# Shaping a minibinder for a bacterial aminotransferase

A tryptophan stands out at this site on a probable bacterial branched-chain-amino-acid aminotransferase, with phenylalanines to one side and polar loops to the other. Everything said here about structures and binding came from computer prediction, not from measurement.

Target sequence: MDSVFNYISENLAIKQKQDLEFPFMDYGFLYGYGLFETIRVENKSPILLQEHINRIRSGAIILDIPLDYSDEEITNTIQELIQKNDSDEGILNIYLTPGNRTEDPAKSIVTQPLFLCALRKWPGYKLNQRLRLDLRQQSFQKIQLDQFKSLSWMKNMLENRLSNDFDDVVLYDEDQVLLETSRSNIIFIKGKTLIVPDSNVILKGTVRDLVIKNANEFGYDCDVREVLVAEMEEFDEMFLTNSLRGIILVESCGFELTLRSQDQTLIIQEKVIEIFKKSKVFI

Starting binder: MEEITDDSPLRRFIREMWPELGDNARGAVLLYIADHPGVDLDAVTVQDLLDFYLEVVSEASIH

Backbone model:
């Protein structure tokens, strides 16, 4: 509430946030049946907006949630929302739900879909902060539905809270396969190869995919595959990616604290920042 | 019933809806209370709970 800018968009209609009536029977709130996006706004421009729209639209198809607005309609509304709030920097959140619960979910889950956009104040992340990471087996088994950015928040929040002495937690499964952190994707560097953990139970982030797409231009081969915990000691560098911080430096990961150089990570970070600057959506 | 009620909007929401809430919504209520120790629940609106829930969700996964 206090961090949310005054104007929001409900189903493409811009209104003041106090005029949003609580949808107390909303499937997204009650059961986590819905999707969301978290998007960095910098210089009044949402970073990787089209990629975020593509991801929520792909999830909407799978979850059978109507999203009948065009990409242009969504983009124009977001532009108006940023202008109305006069927000140079912030966090853009998009939420999509089927709406209020029906009396018979077996027949239909959709009543009146909710498409909600809100802006929050930028928290001012420190430029050179390096994260201290836990490394452990997942406490809550991931399933294929976890590849979607759904409103089912509790597993990720509880994984993070179980490692509350750390900034984040690197999770692996029962077969020692590395997955992701509670909030981010993981990428390793070995020589001139980017090694990217892959699985059908992880959320594939927009910045992760940007790095994969541009790996050759950055001077790297890209190896997207299953990665085992035991391989970590063979890698030269590791970093995280997420939509708010971009490329994230790591101070330590679990008990095996091999403080390696992050010189290549910093170069990749600079290249990613240049891509963000050149990819302005709004002028 | 008297038109004057002792219930705040949040207390009424919790009393009336708790049996219907799934783990997602119940978790949001409990986390709100845990993160706001000593909060006067009579001063908390249902919109305050929704705003908190949406913020928590946005921070739970940032990929």
């Amino acid at each position: 509430m206090d961090s949310v800018f005054n104007y929001i968009s409900e189903n493409l209609a811009i209104k003041q946030k106090q005029d949003l009536e609580f949808p107390f029977m909303d499937y997204g709130f009650l059961y986590g049946y819905g999707l969301f996006e978290t998007i960095r706004v910098e210089n009044k421009s949402p970073i990787l907006l089209q990629e975020h729209i593509n991801r929520i639209r792909s999830g909407a198809i799978i979850l059978d949630i109507p999203l009948d607005y065009s990409d242009e309609e969504i983009t124009n509304t977001i532009q108006e929302l940023i202008q109305k709030n006069d927000s140079d920097e912030g966090i853009l959140n998009i939420y999509l739900t089927p709406g209020n619960r029906t009396e018979d979910p077996a027949k239909s889950i959709v009543t009146q879909p909710l498409f909600l956009c809100a802006l929050r104040k930028w928290p001012g992340y420190k430029l050179n902060q390096r994260l201290r990471l836990d490394l452990r087996q997942q406490s809550f088994q991931k399933i294929q539905l976890d590849q979607f950015k759904s409103l089912s928040w509790m597993k990720n929040m509880l994984e993070n809270r179980l490692s509350n002495d750390f900034d984040d937690v690197v999770l692996y499964d029962e077969d020692q396969v590395l997955l992701e952190t509670s909030r981010s994707n993981i990428i390793f560097i070995k020589g001139k190869t980017l090694i990217v953990p892959d699985s059908n139970v992880i959320l594939k982030g927009t910045v992760r995919d940007l790095v994969i797409k541009n790996a050759n231009e950055f001077g790297y081969d890209c190896d997207v595959r299953e990665v085992l915990v035991a391989e970590m000691e063979e890698f030269d560098e590791m970093f995280l990616t997420n939509s708010l911080r971009g490329i994230i430096l790591v101070e330590s990961c679990g008990f095996e604290l091999t403080l390696r150089s992050q010189d290549q990570t910093l170069i990749i970070q600079e290249k990613v920042i240049e891509i963000f600057k050149k990819s302005k959506v709004f002028i | 019933m008297e038109e004057i009620t002792d219930d705040s909007p949040l207390r009424r929401f919790i009393r009336e809806m708790w049996p219907e809430l799934g783990d997602n919504a119940r978790g949001a209520v409990l986390l709100y209370i845990a993160d706001h120790p000593g909060v006067d629940l009579d001063a908390v609106t249902v919109q305050d709970l929704l705003d908190f829930y949406l913020e928590v969700v946005s921070e739970a996964s940032i990929h």

The starting binder, a 63-residue helical design, met that tryptophan, target W153, with its second and third helices, while its tail lay along target R183. Each mutant was made from the current lead and compared with it. Changes are always in the binder.

## 1. Positions 6 and 53

The modeled complex suggested that D to N at position 6, with Y to W at position 53, left binding about the same. Neither loop residue at 6 made steady contact. On the third helix, W53 lost the tyrosine's hydrogen bonds to the backbone of target G28 and L151 but packed more broadly, perhaps an even trade. The starting binder remained the lead.

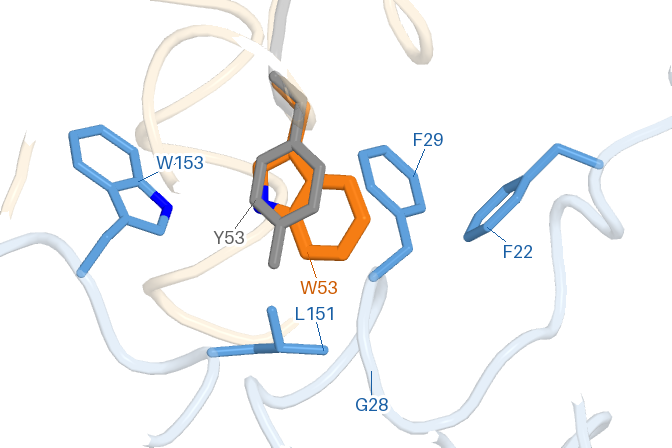
Y to W at position 53 near target F22, F29 and W153, with the old side chain gray, the new one orange and target residues blue. Only one of the repeated predictions is pictured each time, with dashes for its possible hydrogen bonds; the text follows the consensus of the predictions, so the two can differ.

## 2. Positions 25 and 55

Our model suggested that A to V at position 25, with E to Q at position 55, hindered recognition. A25, on the second helix, had nestled against target F29 and L30, while E55 only grazed the target. Branched valine may have been too bulky, but no reliable complex emerged to show it.

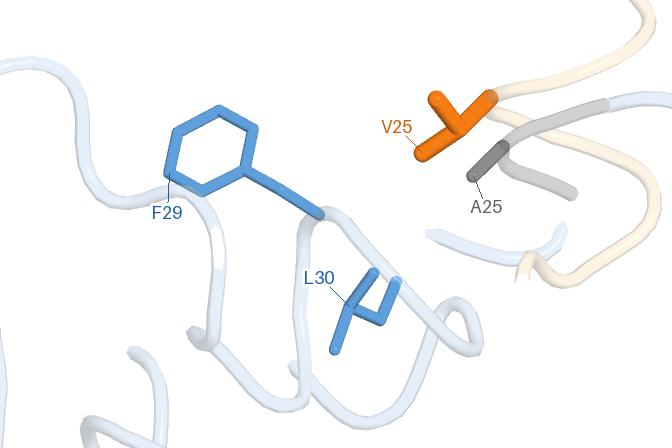
A to V at position 25, beside target F29 and L30.

## 3. Positions 50 and 55

When introduced together, L to K at position 50 and E to Q at position 55 impaired predicted binding. L50 had rested on target F22, a greasy spot for a charge. The mutant could not be placed confidently, and the change at 55, shared with mutant 2, might also have been responsible.

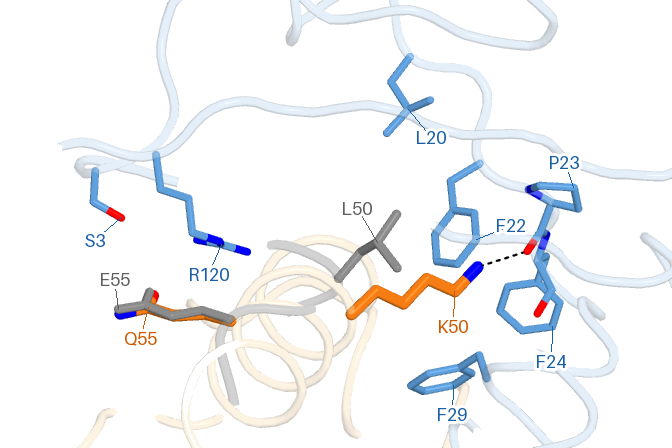
L to K at position 50 and E to Q at position 55, near target F22, F24 and R120.

## 4. Positions 35 and 46

The model indicated that D to F at position 35, with V to L at position 46, made little difference to binding. Position 35 gave up its salt bridge to target R161, and position 46 shifted from target F22 to F24. Extra contacts elsewhere may have compensated. Neither change was kept.

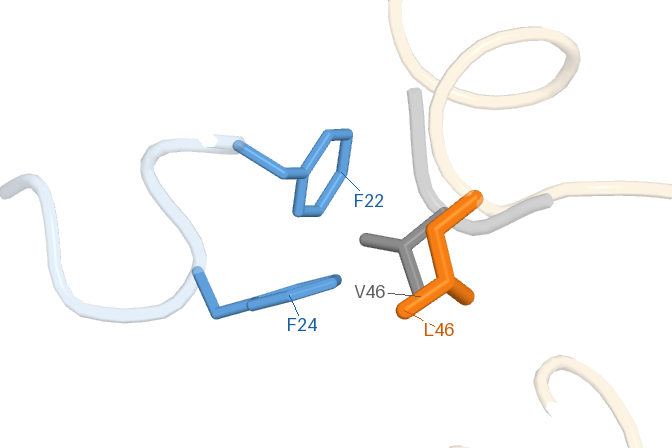
V to L at position 46, beside target F22 and F24.

## 5. Positions 49 and 54

L to Q at position 49, with L to F at position 54, was predicted to hinder recognition severely. L49 had brushed target F29, and L54 had packed and made a backbone hydrogen bond with target Y95. Added polarity or bulk could have disturbed the third helix, though the modeled placement was too uncertain to tell.

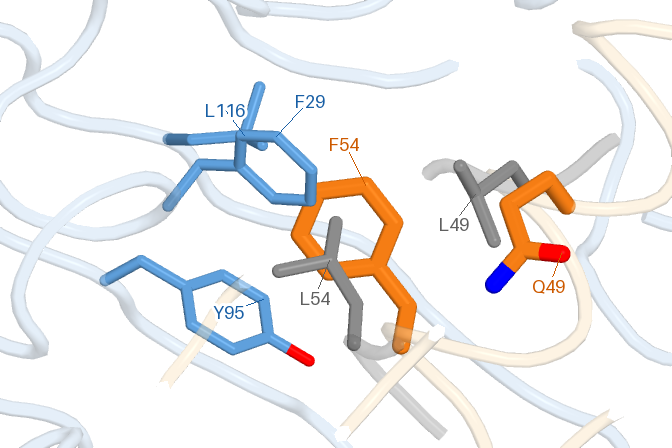
L to Q at position 49 and L to F at position 54, near target F29, Y95 and L116.

## 6. Positions 47 and 63

In this binder, Q to R at position 47 and H to Q at position 63 greatly improved predicted binding. Position 47 went from grazing target L20 to no steady contact. Terminal Q63 retained hydrogen bonds to target R55, E180 and R183 and added a backbone bond with T206. Flexible glutamine may have settled into this polar pocket more easily than a ring, although neither change was tested alone. This became the current lead.

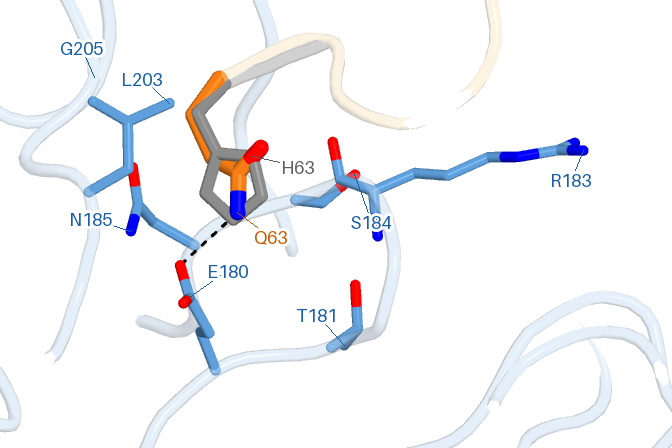
H to Q at position 63, among target E180, R183, N185 and L203.

## 7. Positions 25 and 63

The modeled complex suggested that A to G at position 25, with Q to K at position 63, loosened binding. Glycine kept the backbone bonds to target F29 and L30 but lost alanine's packing, and it tends to destabilize helices. K63 gained a salt bridge to target E180 while losing the backbone bond with R183.

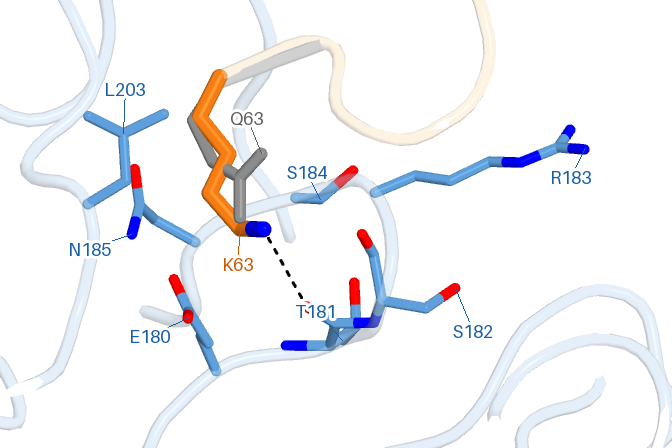
Q to K at position 63, near target E180, S182 and R183.

## 8. Positions 49 and 61

Our model suggested that L to Y at position 49, with S to W at position 61, sharply hindered recognition. Y49 still packed on target F29. In the tail, W61 spread across target F36, F148 and L203, but binder N24 lost its bonds to the backbone of target G28 and F29. The large ring may have pushed the binder out of position.

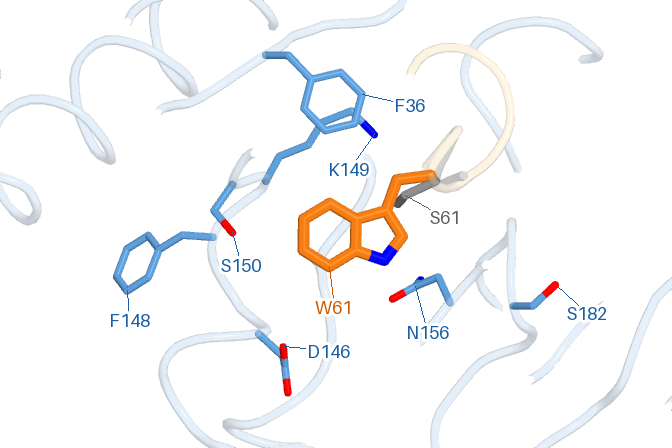
S to W at position 61, among target F36, F148, K149 and N156.

## 9. Positions 27 and 57

Together, G to L at position 27 and V to W at position 57 badly impaired predicted binding. L27 packed on target M154, which glycine had only grazed. W57 extended valine's contacts with target F36 and L151 to W153 and M157. Meanwhile binder N24, Y53 and I62 lost hydrogen bonds, suggesting that the bulk displaced them.

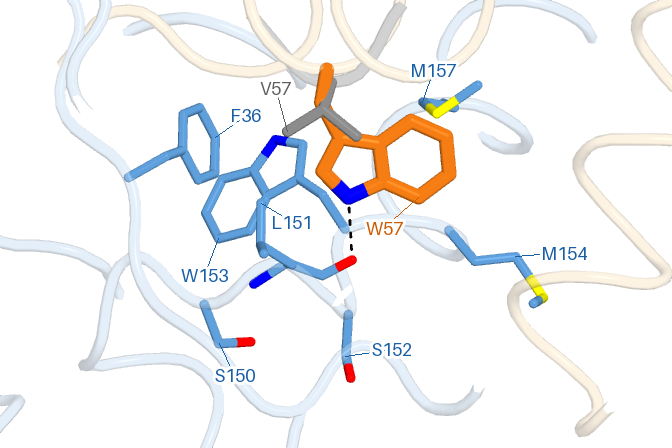
V to W at position 57, near target F36, L151, W153 and M157.

## 10. Positions 57 and 60

The model indicated that V to M at position 57, with A to H at position 60, loosened binding considerably. M57 kept valine's partners and reached target W153, whereas H60 left W153 for M157 and N160. Binder S58 lost its backbone bond to target T38. The end of this helix seemed to prefer compact side chains.

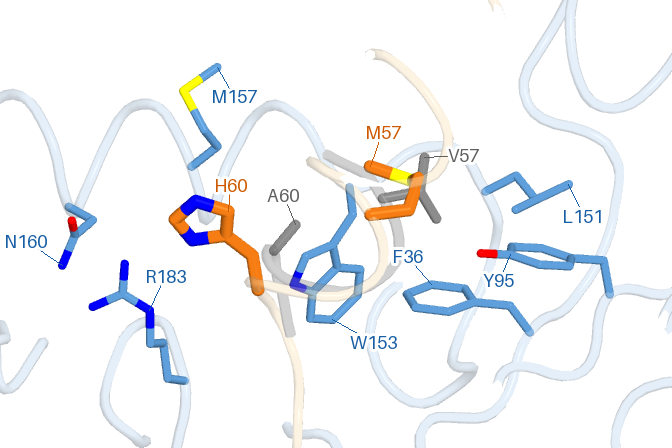
V to M at position 57 and A to H at position 60, near target F36, W153 and M157.

## 11. Positions 24 and 56

N to F at position 24, with V to I at position 56, was predicted to hinder recognition. Both new residues packed on target W153, but phenylalanine could not replace asparagine's hydrogen bonds to the backbone of target G28 and F29. Leaving those polar groups unpartnered plausibly outweighed the packing.

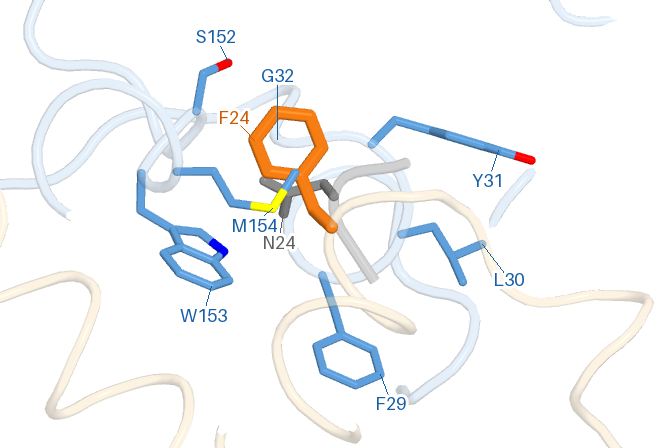
N to F at position 24, near target F29, Y31 and W153.

## 12. Positions 60 and 62

Introducing A to E at position 60 and I to Q at position 62 impaired predicted binding. E60 formed a salt bridge with target R183 but, like H60, left W153, and binder S58 again lost target T38. Q62 kept isoleucine's contacts and added a hydrogen bond to target N242, making position 60 the likelier cause.

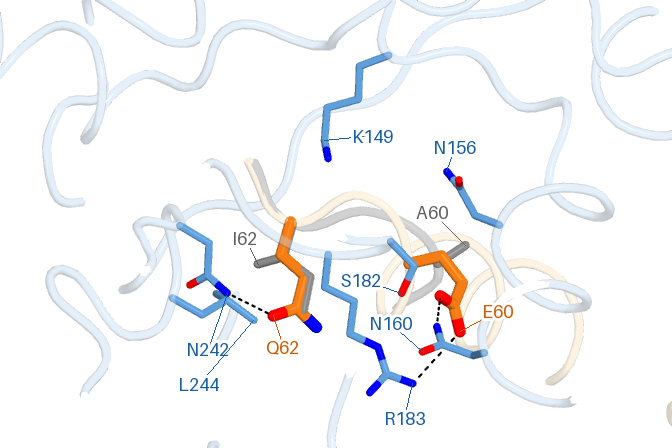
A to E at position 60 and I to Q at position 62, near target N156, R183 and N242.

## 13. Positions 6 and 62

The modeled complex suggested that D to N at position 6, with I to D at position 62, tightened binding. Position 6 went from glancing contacts to a hydrogen bond with the backbone of target F22. D62 kept the backbone bonds with target R183 and S243 and added a salt bridge to R183. Either could have helped, since mutant 1 had tested N6 only with a different partner and lead. This became the current lead.

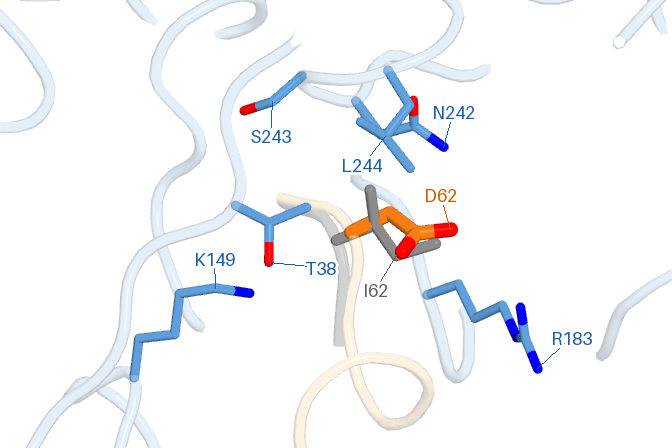
I to D at position 62, near target R183, S243 and L244.

## 14. Positions 8 and 61

Our model suggested that S to T at position 8, with S to N at position 61, barely affected recognition. Position 8 had no steady partner either way. N61 lost serine's side-chain bond to target K149 but kept the backbone one, which may have been enough. The lead stayed unchanged.

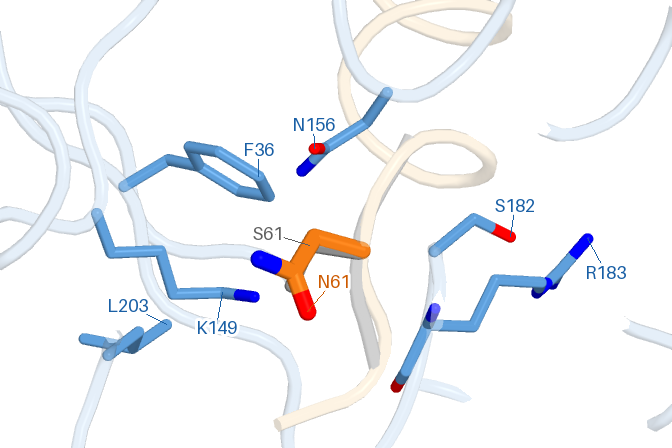
S to N at position 61, near target K149 and N156.

## 15. Positions 27 and 28

In this binder, G to L at position 27 and A to F at position 28 greatly impaired predicted binding. Light touches became packing, with L27 on target W153 and M154 and F28 on target F22 and F29. However, binder N6 and N24 lost bonds to the target backbone. As in mutant 9, which also carried L27, crowding was a plausible cause.

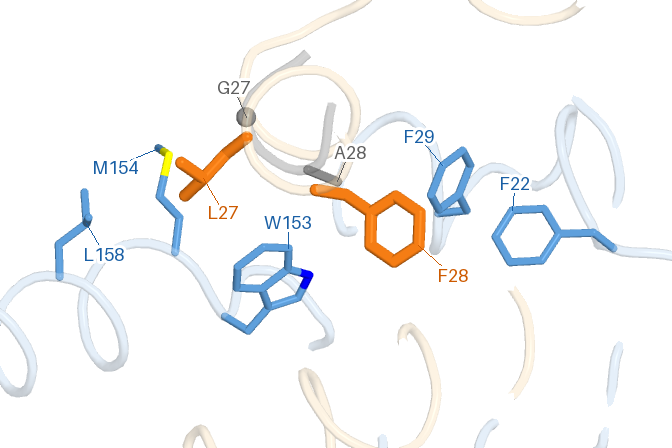
G to L at position 27 and A to F at position 28, near target F22, F29, W153 and M154.

## 16. Positions 34 and 61

The model indicated that A to E at position 34, with S to N at position 61, left binding essentially unchanged. E34 made a salt bridge to target R161 where alanine had no steady contact, and N61 behaved as before. With mutant 4, this suggested that pairing with R161 mattered little. Neither change was kept.

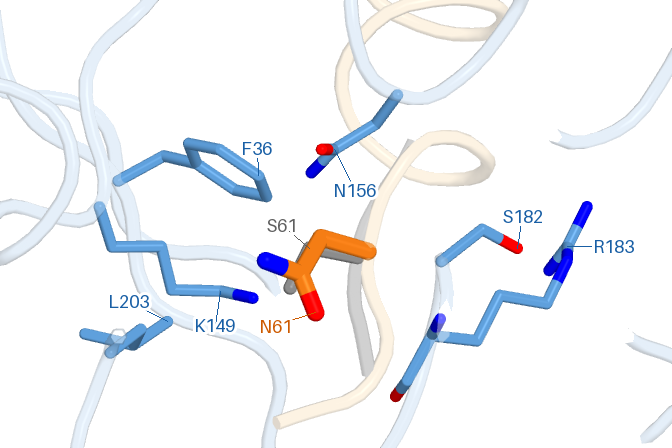
S to N at position 61, beside target K149, S182 and R183.

## 17. Positions 13 and 28

F to D at position 13, with A to K at position 28, was predicted to hinder recognition severely. F13, on the first helix, had packed on target F24, and A28 had lain near target F29 and W153. Charges would suit these aromatic surroundings poorly, but no dependable complex was available to check.

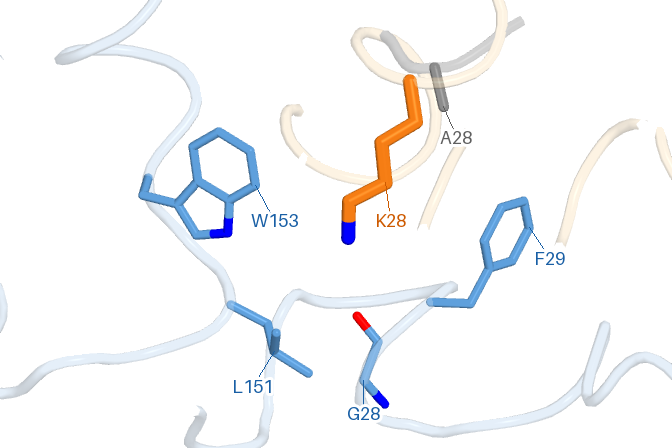
A to K at position 28, near target F29 and W153.

## What this target wants

Mutant 13 was the best overall, with a confidently modeled interface and much better predicted binding than the start. It carried N6, R47, D62 and Q63.

Final binder: MEEITNDSPLRRFIREMWPELGDNARGAVLLYIADHPGVDLDAVTVRDLLDFYLEVVSEASDQ

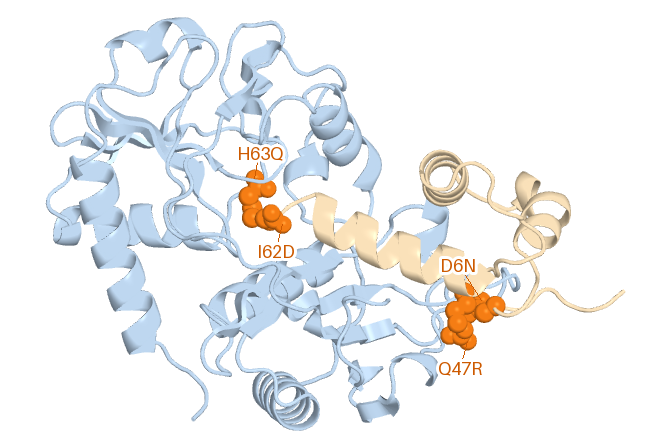
The final complex, with the target pale blue, the binder pale orange and changed side chains as orange spheres.

Although the changes always came in pairs, the predictions favored a consistent pattern. Hydrophobic binder residues F13, L49, L50 and L54 covered target F22, F24, F29 and Y95, while Y53 or a similar aromatic sat beside target W153. Binder N24 supplied hydrogen bonds to the target backbone, and compact A25, G27, A28, V57 and A60 allowed a close approach.

For the tail, the predictions favored modest polar side chains: serine or asparagine at 61, aspartate at 62 against target R183, and glutamine at 63 near target E180. They argued against charges on the aromatic patch and against extra bulk that bought packing at the expense of existing hydrogen bonds.